Nanobody variants against a putative acyl carrier protein from Pseudomonas

The target, a putative Pseudomonas acyl carrier protein or one domain of it: MDKKTTIKHWLVAYIADLVGIDQAEVAQDVPFSTFGLDSAAVIGMTGDLSDWLSTEIDPTVVYEHPTIEALATHAWEASETAAA

The starting nanobody, numbered sequentially rather than by an antibody scheme: QVQLQESGGGLVQAGDSLRLSCAASGRTVIPAAMGWFRQAPGKEREFVAGIIALDDSTHYADFVKGRFTISRDNVKNTVYLQMNSLKPEDTAVYYCAAHRKRPLDGGWGDADYWGQGTQVTVSS

Here is the predicted structure of the unmutated complex.
């Protein structure tokens, strides 16, 4: 499984656990606010993702990348740059 | 928090195979890395194998010599240790370990979470 897909699965699992829904119900192309997540929750999630990747991700990127798909793409690109 | 549950241990004969499983559960359900350690009576706990979730890269202790294979299930946050050609020297309690951050350069022993262990006994 490729790295971007793995990051998407991490985000799906994280959000499903946080809001108490099935992972299959976590749409990857909708804003995080769709799940009822406030800014503090989304910033915290981004920090946990940064730790998981061992890559610094500015938490404010969620405002430019407000979906699982967009954030995972950004995180994957950041992880590839840091690995170089 | 993450909870780790090992299974699959038991009593086997030398030369047999055994497959250990470790399931991770909890609020953050996908650890960055998972691994196996073992401890025989009167010995220090030692690294056996580790796997990185992001890219499935694997690391093995030298004594494994290709006899053990670590793998994971992409969906279930479960890690496996396939142990082939078992020897009496492999007799130990096997512990699952999980890392919140990817371990670097031999940091496998600094895991954030540890299981209770499963006994593997290999008779001659």
């Amino acid at each position: 499984m490729d790295k971007k897909t793995t990051i998407k699965h991490w985000l799906v699992a994280y959000i499903a656990d946080l809001v108490g829904i099935d992972q299959a119900e976590v749409a990857q192309d909708v804003p995080f606010s769709t799940f009822g997540l406030d800014s503090a929750a989304v910033i915290g999630m981004t920090g946990d993702l940064s730790d998981w990747l061992s890559t610094e991700i500015d938490p404010t990127v969620v405002y430019e990348h407000p979906t699982i798909e967009a954030l995972a793409t950004h995180a994957w690109e950041a992880s590839e740059t840091a690995a170089a | 928090q993450v909870q780790l549950q090992e299974s699959g241990g038991g009593l086997v004969q030398a030369g047999d195979s055994l497959r250990l499983s470790c399931a991770a559960s909890g609020r953050t359900v996908i650890p960055a890395a998972m691994g196996w350690f073992r401890q025989a009576p009167g010995k220090e706990r030692e690294f056996v194998a580790g796997i990185i979730a992001l890219d499935d890269s694997t690391h093995y202790a030298d004594f494994v010599k290709g006899r053990f294979t670590i793998s994971r299930d992409n969906v279930k946050n479960t890690v496996y240790l396939q142990m082939n050609s078992l020897k009496p020297e492999d007799t130990a309690v096997y512990y699952c370990a999980a890392h919140r951050k990817r371990p670097l350069d031999g940091g496998w022993g600094d895991a954030d979470y540890w299981g209770q262990g499963t006994q593997v006994t290999v008779s001659s």

Every structure and outcome here is a computed prediction, with no measurement of binding behind it.

1. In the binder's CDR1, Ala32 rests against the target's Trp52. What happens if we change Ala32 to Gly? The result is a predicted loss, and the starting design remains the reference, the best so far. Glycine only grazes Trp52, which suggests that even a single methyl group makes useful contact with this large aromatic side chain.

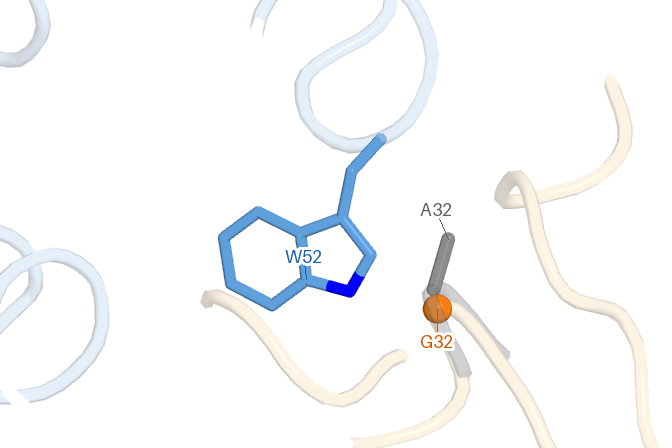
Ala32 to Gly beside Trp52, with the old side chain in gray, the new one in orange and the target's residues in blue. Only one of the repeated predictions is pictured each time, with dashes for its possible hydrogen bonds; the text goes by what most predictions agree on, which may be fewer bonds.

2. Ile30, also in CDR1, lies against the target's His9 and Trp10 and makes a backbone hydrogen bond to Trp52. How does Ile30 to Met fare? It brings a predicted gain and becomes the reference. Methionine keeps the hydrogen bond but leaves His9 and Trp10 to lean on Trp52. The target's Asp17 also gains a salt bridge with the binder's Arg27 and hydrogen bonds with its Thr28. A flexible, unbranched side chain may let the whole loop settle more favorably.

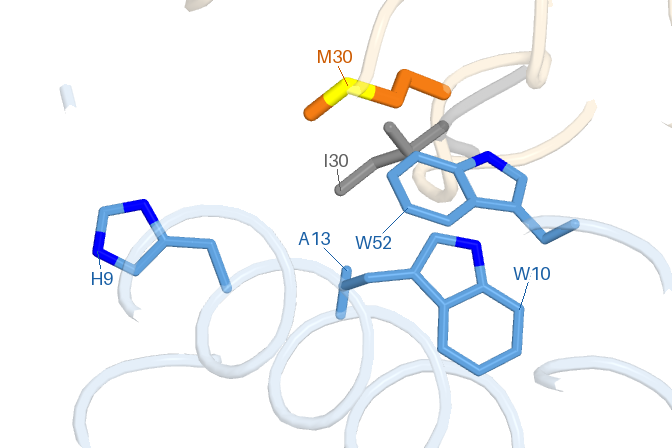
Ile30 to Met, with the target's His9, Trp10, Ala13 and Trp52.

3. The binder's next residue, Pro31, only brushes the target's Trp52. What should we expect from Pro31 to Val? This is a predicted gain, and the replacement is kept alongside Met30. Val31 makes a backbone hydrogen bond to Trp52, and the surrounding contacts shift. The binder's Val29 gains a backbone hydrogen bond to the target's Trp10, Met30 meets Asp48, and Arg102 meets Leu53. In exchange, Thr28 lets go of Asp17, and Val29 of Tyr14. Removing proline frees a backbone NH and relaxes a constraint on the loop, and either could help.

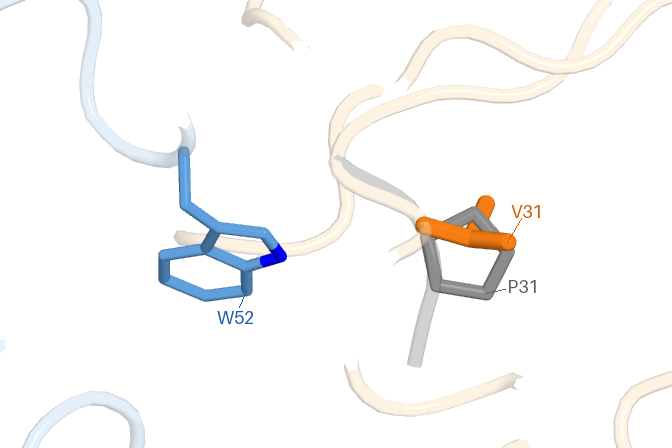
Pro31 to Val, with the target's Trp52.

4. In CDR3, Arg102 hydrogen-bonds to the backbone of the target's Leu53, lies against Leu53 and Ser54, and uses its own backbone to bond to Ser54. What does reversing the charge, Arg102 to Glu, do? It causes a large predicted loss, so arginine stays. Only the backbone bond to Ser54 survives. The target passes from helix to loop here, and the exposed carbonyl oxygens typical of a helix end would be poor company for a carboxylate.

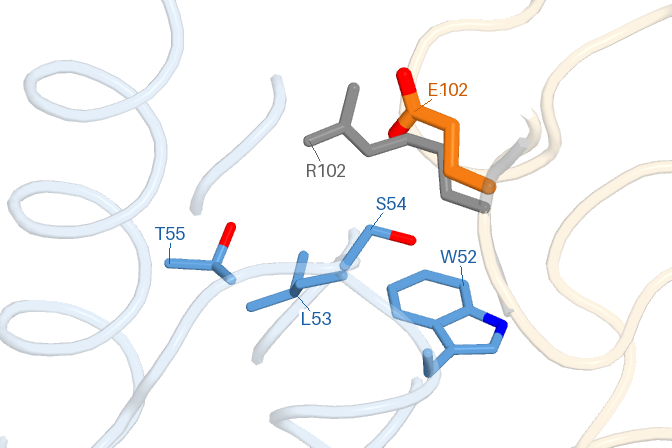
Arg102 to Glu, with the target's Trp52, Leu53, Ser54 and Thr55.

5. Leu104, further along CDR3, sits against the target's Ser54. Where does Leu104 to Ala leave us? With a predicted loss and the same reference. Alanine makes no lasting contact with the target, and the binder's Arg102 stops pressing on Leu53. Leucine probably both covers Ser54 and helps position the nearby part of its own loop.

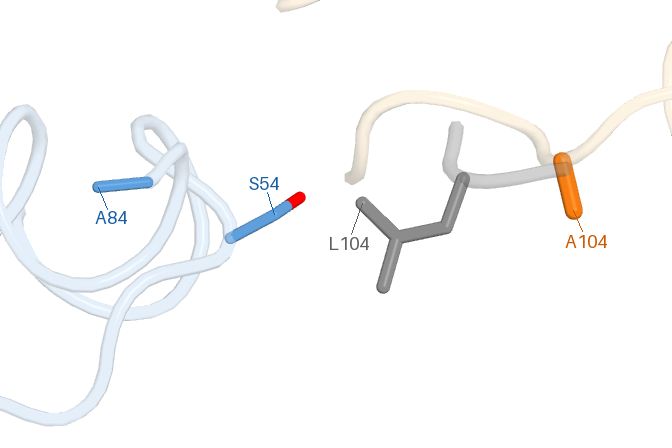
Leu104 to Ala, with the target's Ser54 and Ala84.

6. Lys101 of CDR3 lies against the target's Asp51. What follows from Lys101 to Leu? The predicted loss is large, and the variant is set aside. It cannot be placed reliably on the target, so we have no new contacts to read. Although the modelled lysine forms no salt bridge, a long, positively charged side chain plausibly suits an acidic neighbor better than a branched hydrocarbon does.

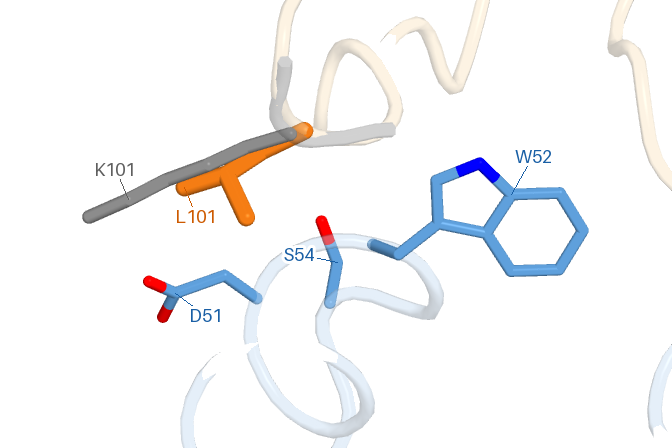
Lys101 to Leu, with the variant laid onto the earlier design's pose beside the target's Asp51, Trp52 and Ser54.

7. Ala111 belongs to CDR3 but has no persistent contact with the target. What comes of Ala111 to Pro? A predicted gain makes this the new reference, which now carries Met30, Val31 and Pro111. Proline makes no lasting contact either, so the contacts do not explain the result. Its ring might steady CDR3 in a useful shape, but that is conjecture.

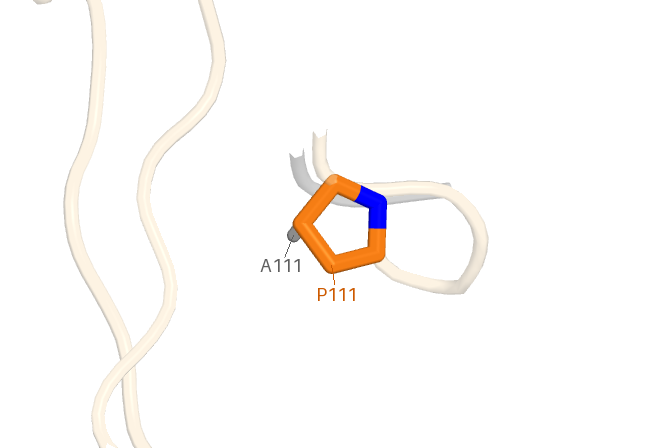
Ala111 to Pro, with no target residue close enough to be drawn.

8. In CDR2, the binder's Asp55 rests against Lys3, in a helix near the target's N-terminus. How does Asp55 to Ser compare? It gives a predicted loss, and aspartate is retained. Serine hardly reaches Lys3. Being shorter and neutral, it probably gives up both contact and some attraction to the lysine's positive charge.

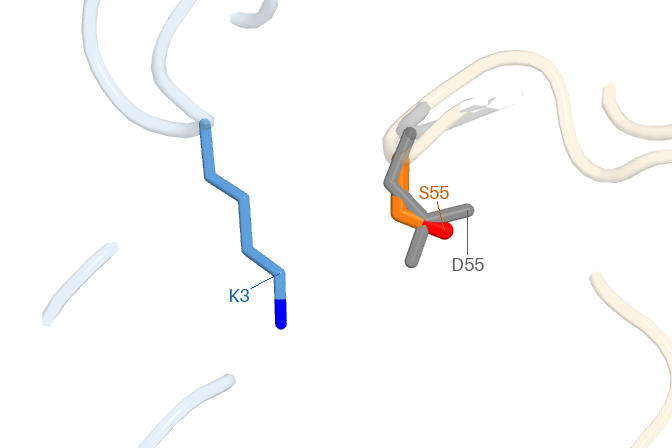
Asp55 to Ser, with the target's Lys3.

9. Return to the binder's Ala32, still against the target's Trp52. What about Ala32 to Met? Here we get a large predicted loss, and alanine stays. No trustworthy binding arrangement emerges for this variant. Taken with the glycine result, this suggests a snug space that a methyl group fills and a long side chain overcrowds.

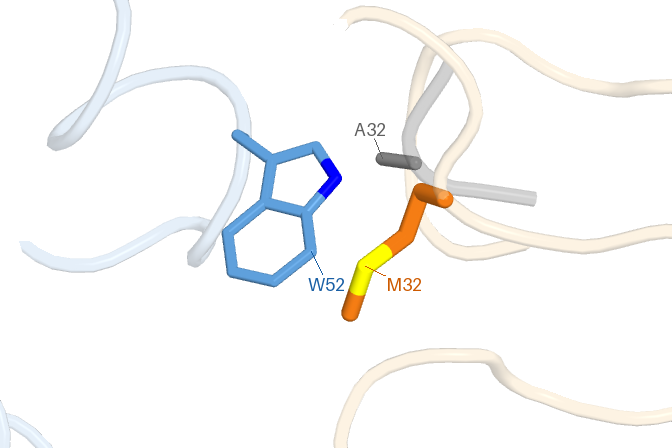
Ala32 to Met, with the target's Trp52.

10. Val31 in CDR1 holds the target's Trp52 through a backbone hydrogen bond. What is the effect of Val31 to Ser? A large predicted loss leaves the reference as it was. Serine keeps that bond, and the binder's Met30 gains contacts with the target's Trp10 and Ala13 and a backbone bond to Trp52. However, Arg27 loses its salt bridge to Asp17, and Val29 loses both its hydrogen bond and its packing with Trp10. A free backbone NH at position 31 therefore seems insufficient. Valine's branched, nonpolar side chain may shape the loop so that its neighbors meet their partners.

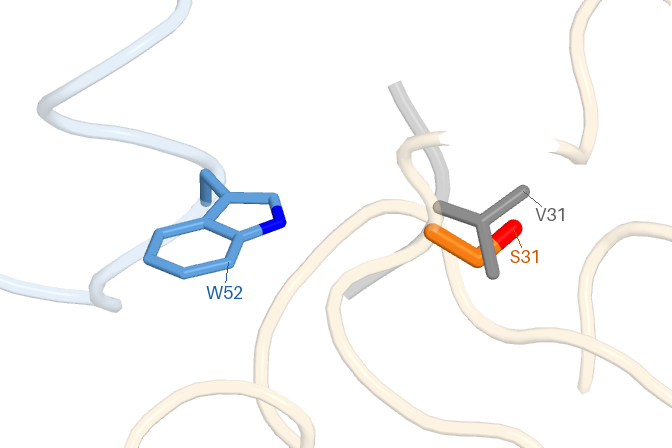
Val31 to Ser, with the target's Trp52.

11. The binder's Leu104 still covers the target's Ser54. How does an aromatic replacement, Leu104 to Phe, perform? The outcome is a predicted loss, so leucine is kept. Phenylalanine also lies against Ser54, and the contacts alone give no explanation. Since alanine fell short too, the position may favor leucine's particular size and shape.

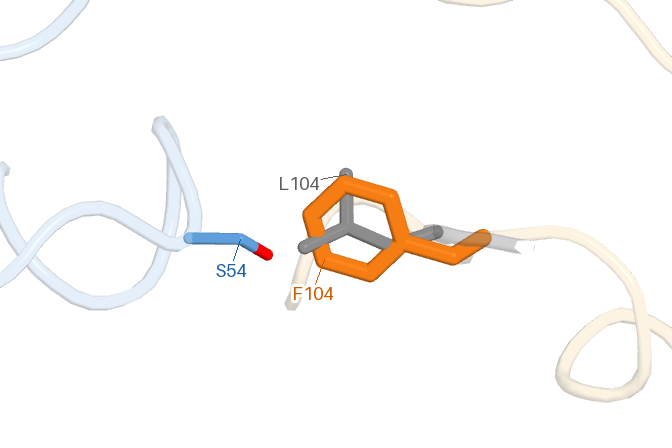
Leu104 to Phe, with the target's Ser54.

12. In the reference, the binder's Met30 now sits against the target's Asp48. With Val31 and Pro111 in place, what happens on restoring the original residue, Met30 to Ile? The reversal yields a predicted loss and is dropped. Isoleucine leaves Asp48 and only skims Trp52. Methionine has now been favored in two backgrounds with different partners, which suggests that its reach and flexibility matter more than any one contact.

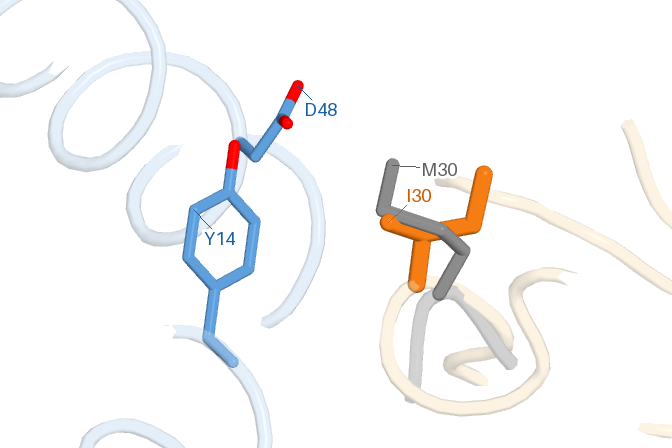
Met30 to Ile, with the target's Tyr14 and Asp48.

13. The binder's Arg102 now has a backbone-to-backbone hydrogen bond with the target's Trp52, a bond to the backbone of Leu53, packing against Leu53 and a backbone bond to Ser54. What do we get from Arg102 to Gln? The prediction is essentially unchanged, and the reference keeps arginine. Glutamine preserves the bonds to Trp52 and Ser54 while giving up both interactions with Leu53. Neither those interactions nor a positive charge appears essential. Glutamate is nearly the same shape, so its loss probably owes much to its negative charge.

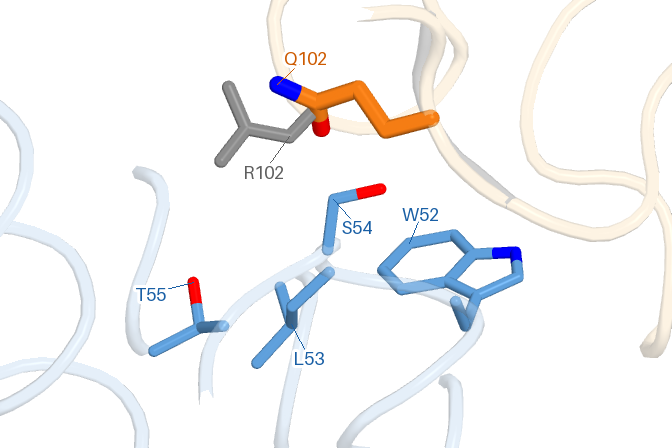
Arg102 to Gln, with the target's Trp52, Leu53, Ser54 and Thr55.

14. Starting again from Arg102 and its bonds to the target's Trp52, Leu53 and Ser54, what does Arg102 to His do? It produces a large predicted loss and is not carried forward. Histidine lies against Leu53 and Ser54, but the earlier hydrogen bonds are gone, and its backbone pairs with that of the target's Asp51 instead. The shorter, stiffer side chain may push the loop out of register.

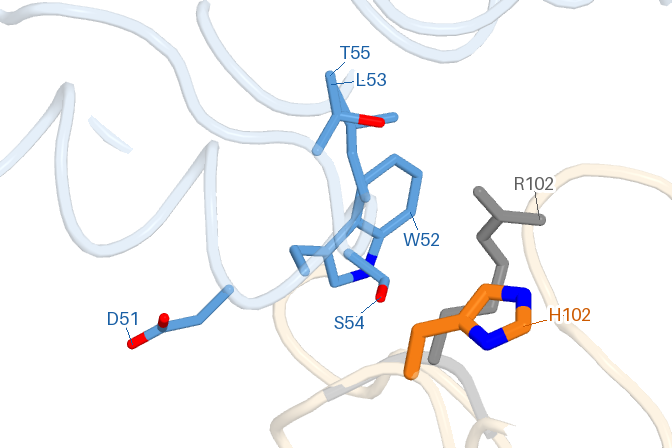
Arg102 to His, with the target's Asp51, Trp52, Leu53, Ser54 and Thr55.

15. Consider the binder's Leu104 against the target's Ser54 once more. What is the result of Leu104 to Gly? It is a predicted loss, and the reference stands. Glycine has no sustained contact with the target, and the binder's Arg102 loses its backbone pairing with Trp52. As with alanine, the effect spreads to position 102, supporting the idea that leucine braces this stretch of CDR3.

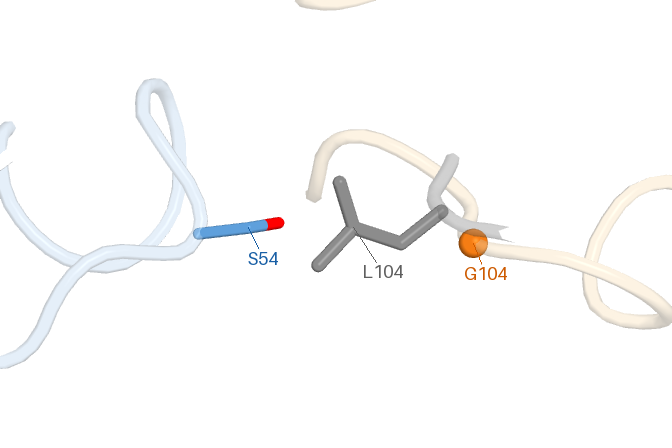
Leu104 to Gly, with the target's Ser54.

16. The binder's Arg102 bonds to the target's Trp52, Leu53 and Ser54 and also leans on Leu53. How does a nonpolar replacement, Arg102 to Leu, turn out? The variant shows a large predicted loss, and arginine remains. Leucine keeps the bonds to Trp52 and Ser54 and the packing on Leu53, losing only the bond to Leu53's backbone. The binder's Leu54 even gains a backbone bond to the target's Thr6. Glutamine held up with less, so the contacts do not account for this loss. The site may prefer a long, flexible side chain whose tip can donate hydrogen bonds.

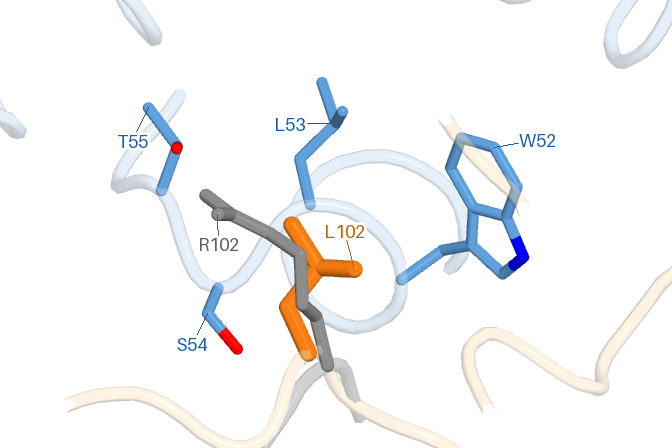
Arg102 to Leu, with the target's Trp52, Leu53, Ser54 and Thr55.

The best design overall combines Ile30 to Met, Pro31 to Val and Ala111 to Pro, for a large predicted gain over the start and a confidently modelled interface.

Its sequence is: QVQLQESGGGLVQAGDSLRLSCAASGRTVMVAAMGWFRQAPGKEREFVAGIIALDDSTHYADFVKGRFTISRDNVKNTVYLQMNSLKPEDTAVYYCAAHRKRPLDGGWGDPDYWGQGTQVTVSS

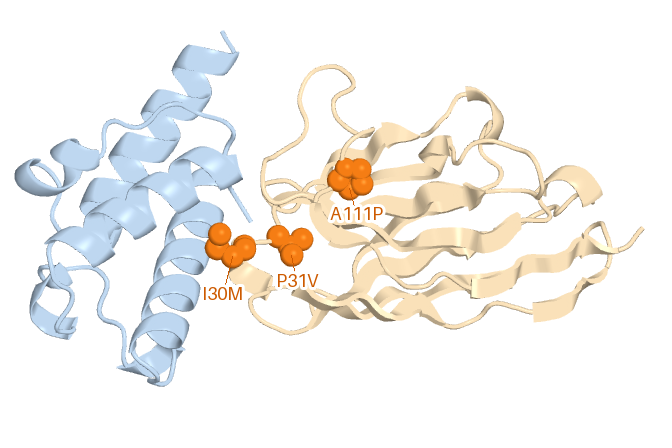
The whole final complex, with the target in pale blue, the binder in pale orange and the side chains that differ from the start as orange spheres.

What, then, does this target want? The predictions favor a binder that gathers all three CDRs around the target's Trp52 and the helix end just beyond it. In CDR1, they favor flexible methionine at position 30, valine at 31 with its backbone bonded to Trp52, and small alanine at 32. Alongside these, the binder's Arg27 pairs with the target's Asp17, and Val29 lies against Trp10, Ala13 and Tyr14. In CDR2, Leu54 covers the target's Lys3, Thr6, Trp52 and Leu53, and acidic Asp55 is preferred to serine beside Lys3. Positions 27, 29 and 54 were never varied, so their roles rest on modelled contacts alone.

In CDR3, the predictions favor lysine at 101 beside the target's Asp51, arginine or glutamine at 102 with backbone bonds to Trp52 and Ser54, leucine at 104 against Ser54, and proline at 111, away from the interface. They weigh most heavily against serine at 31, methionine at 32, leucine at 101, and glutamate, histidine or leucine at 102. They also disfavor isoleucine at 30, proline at 31, glycine at 32, and either shrinking Leu104 or making it aromatic.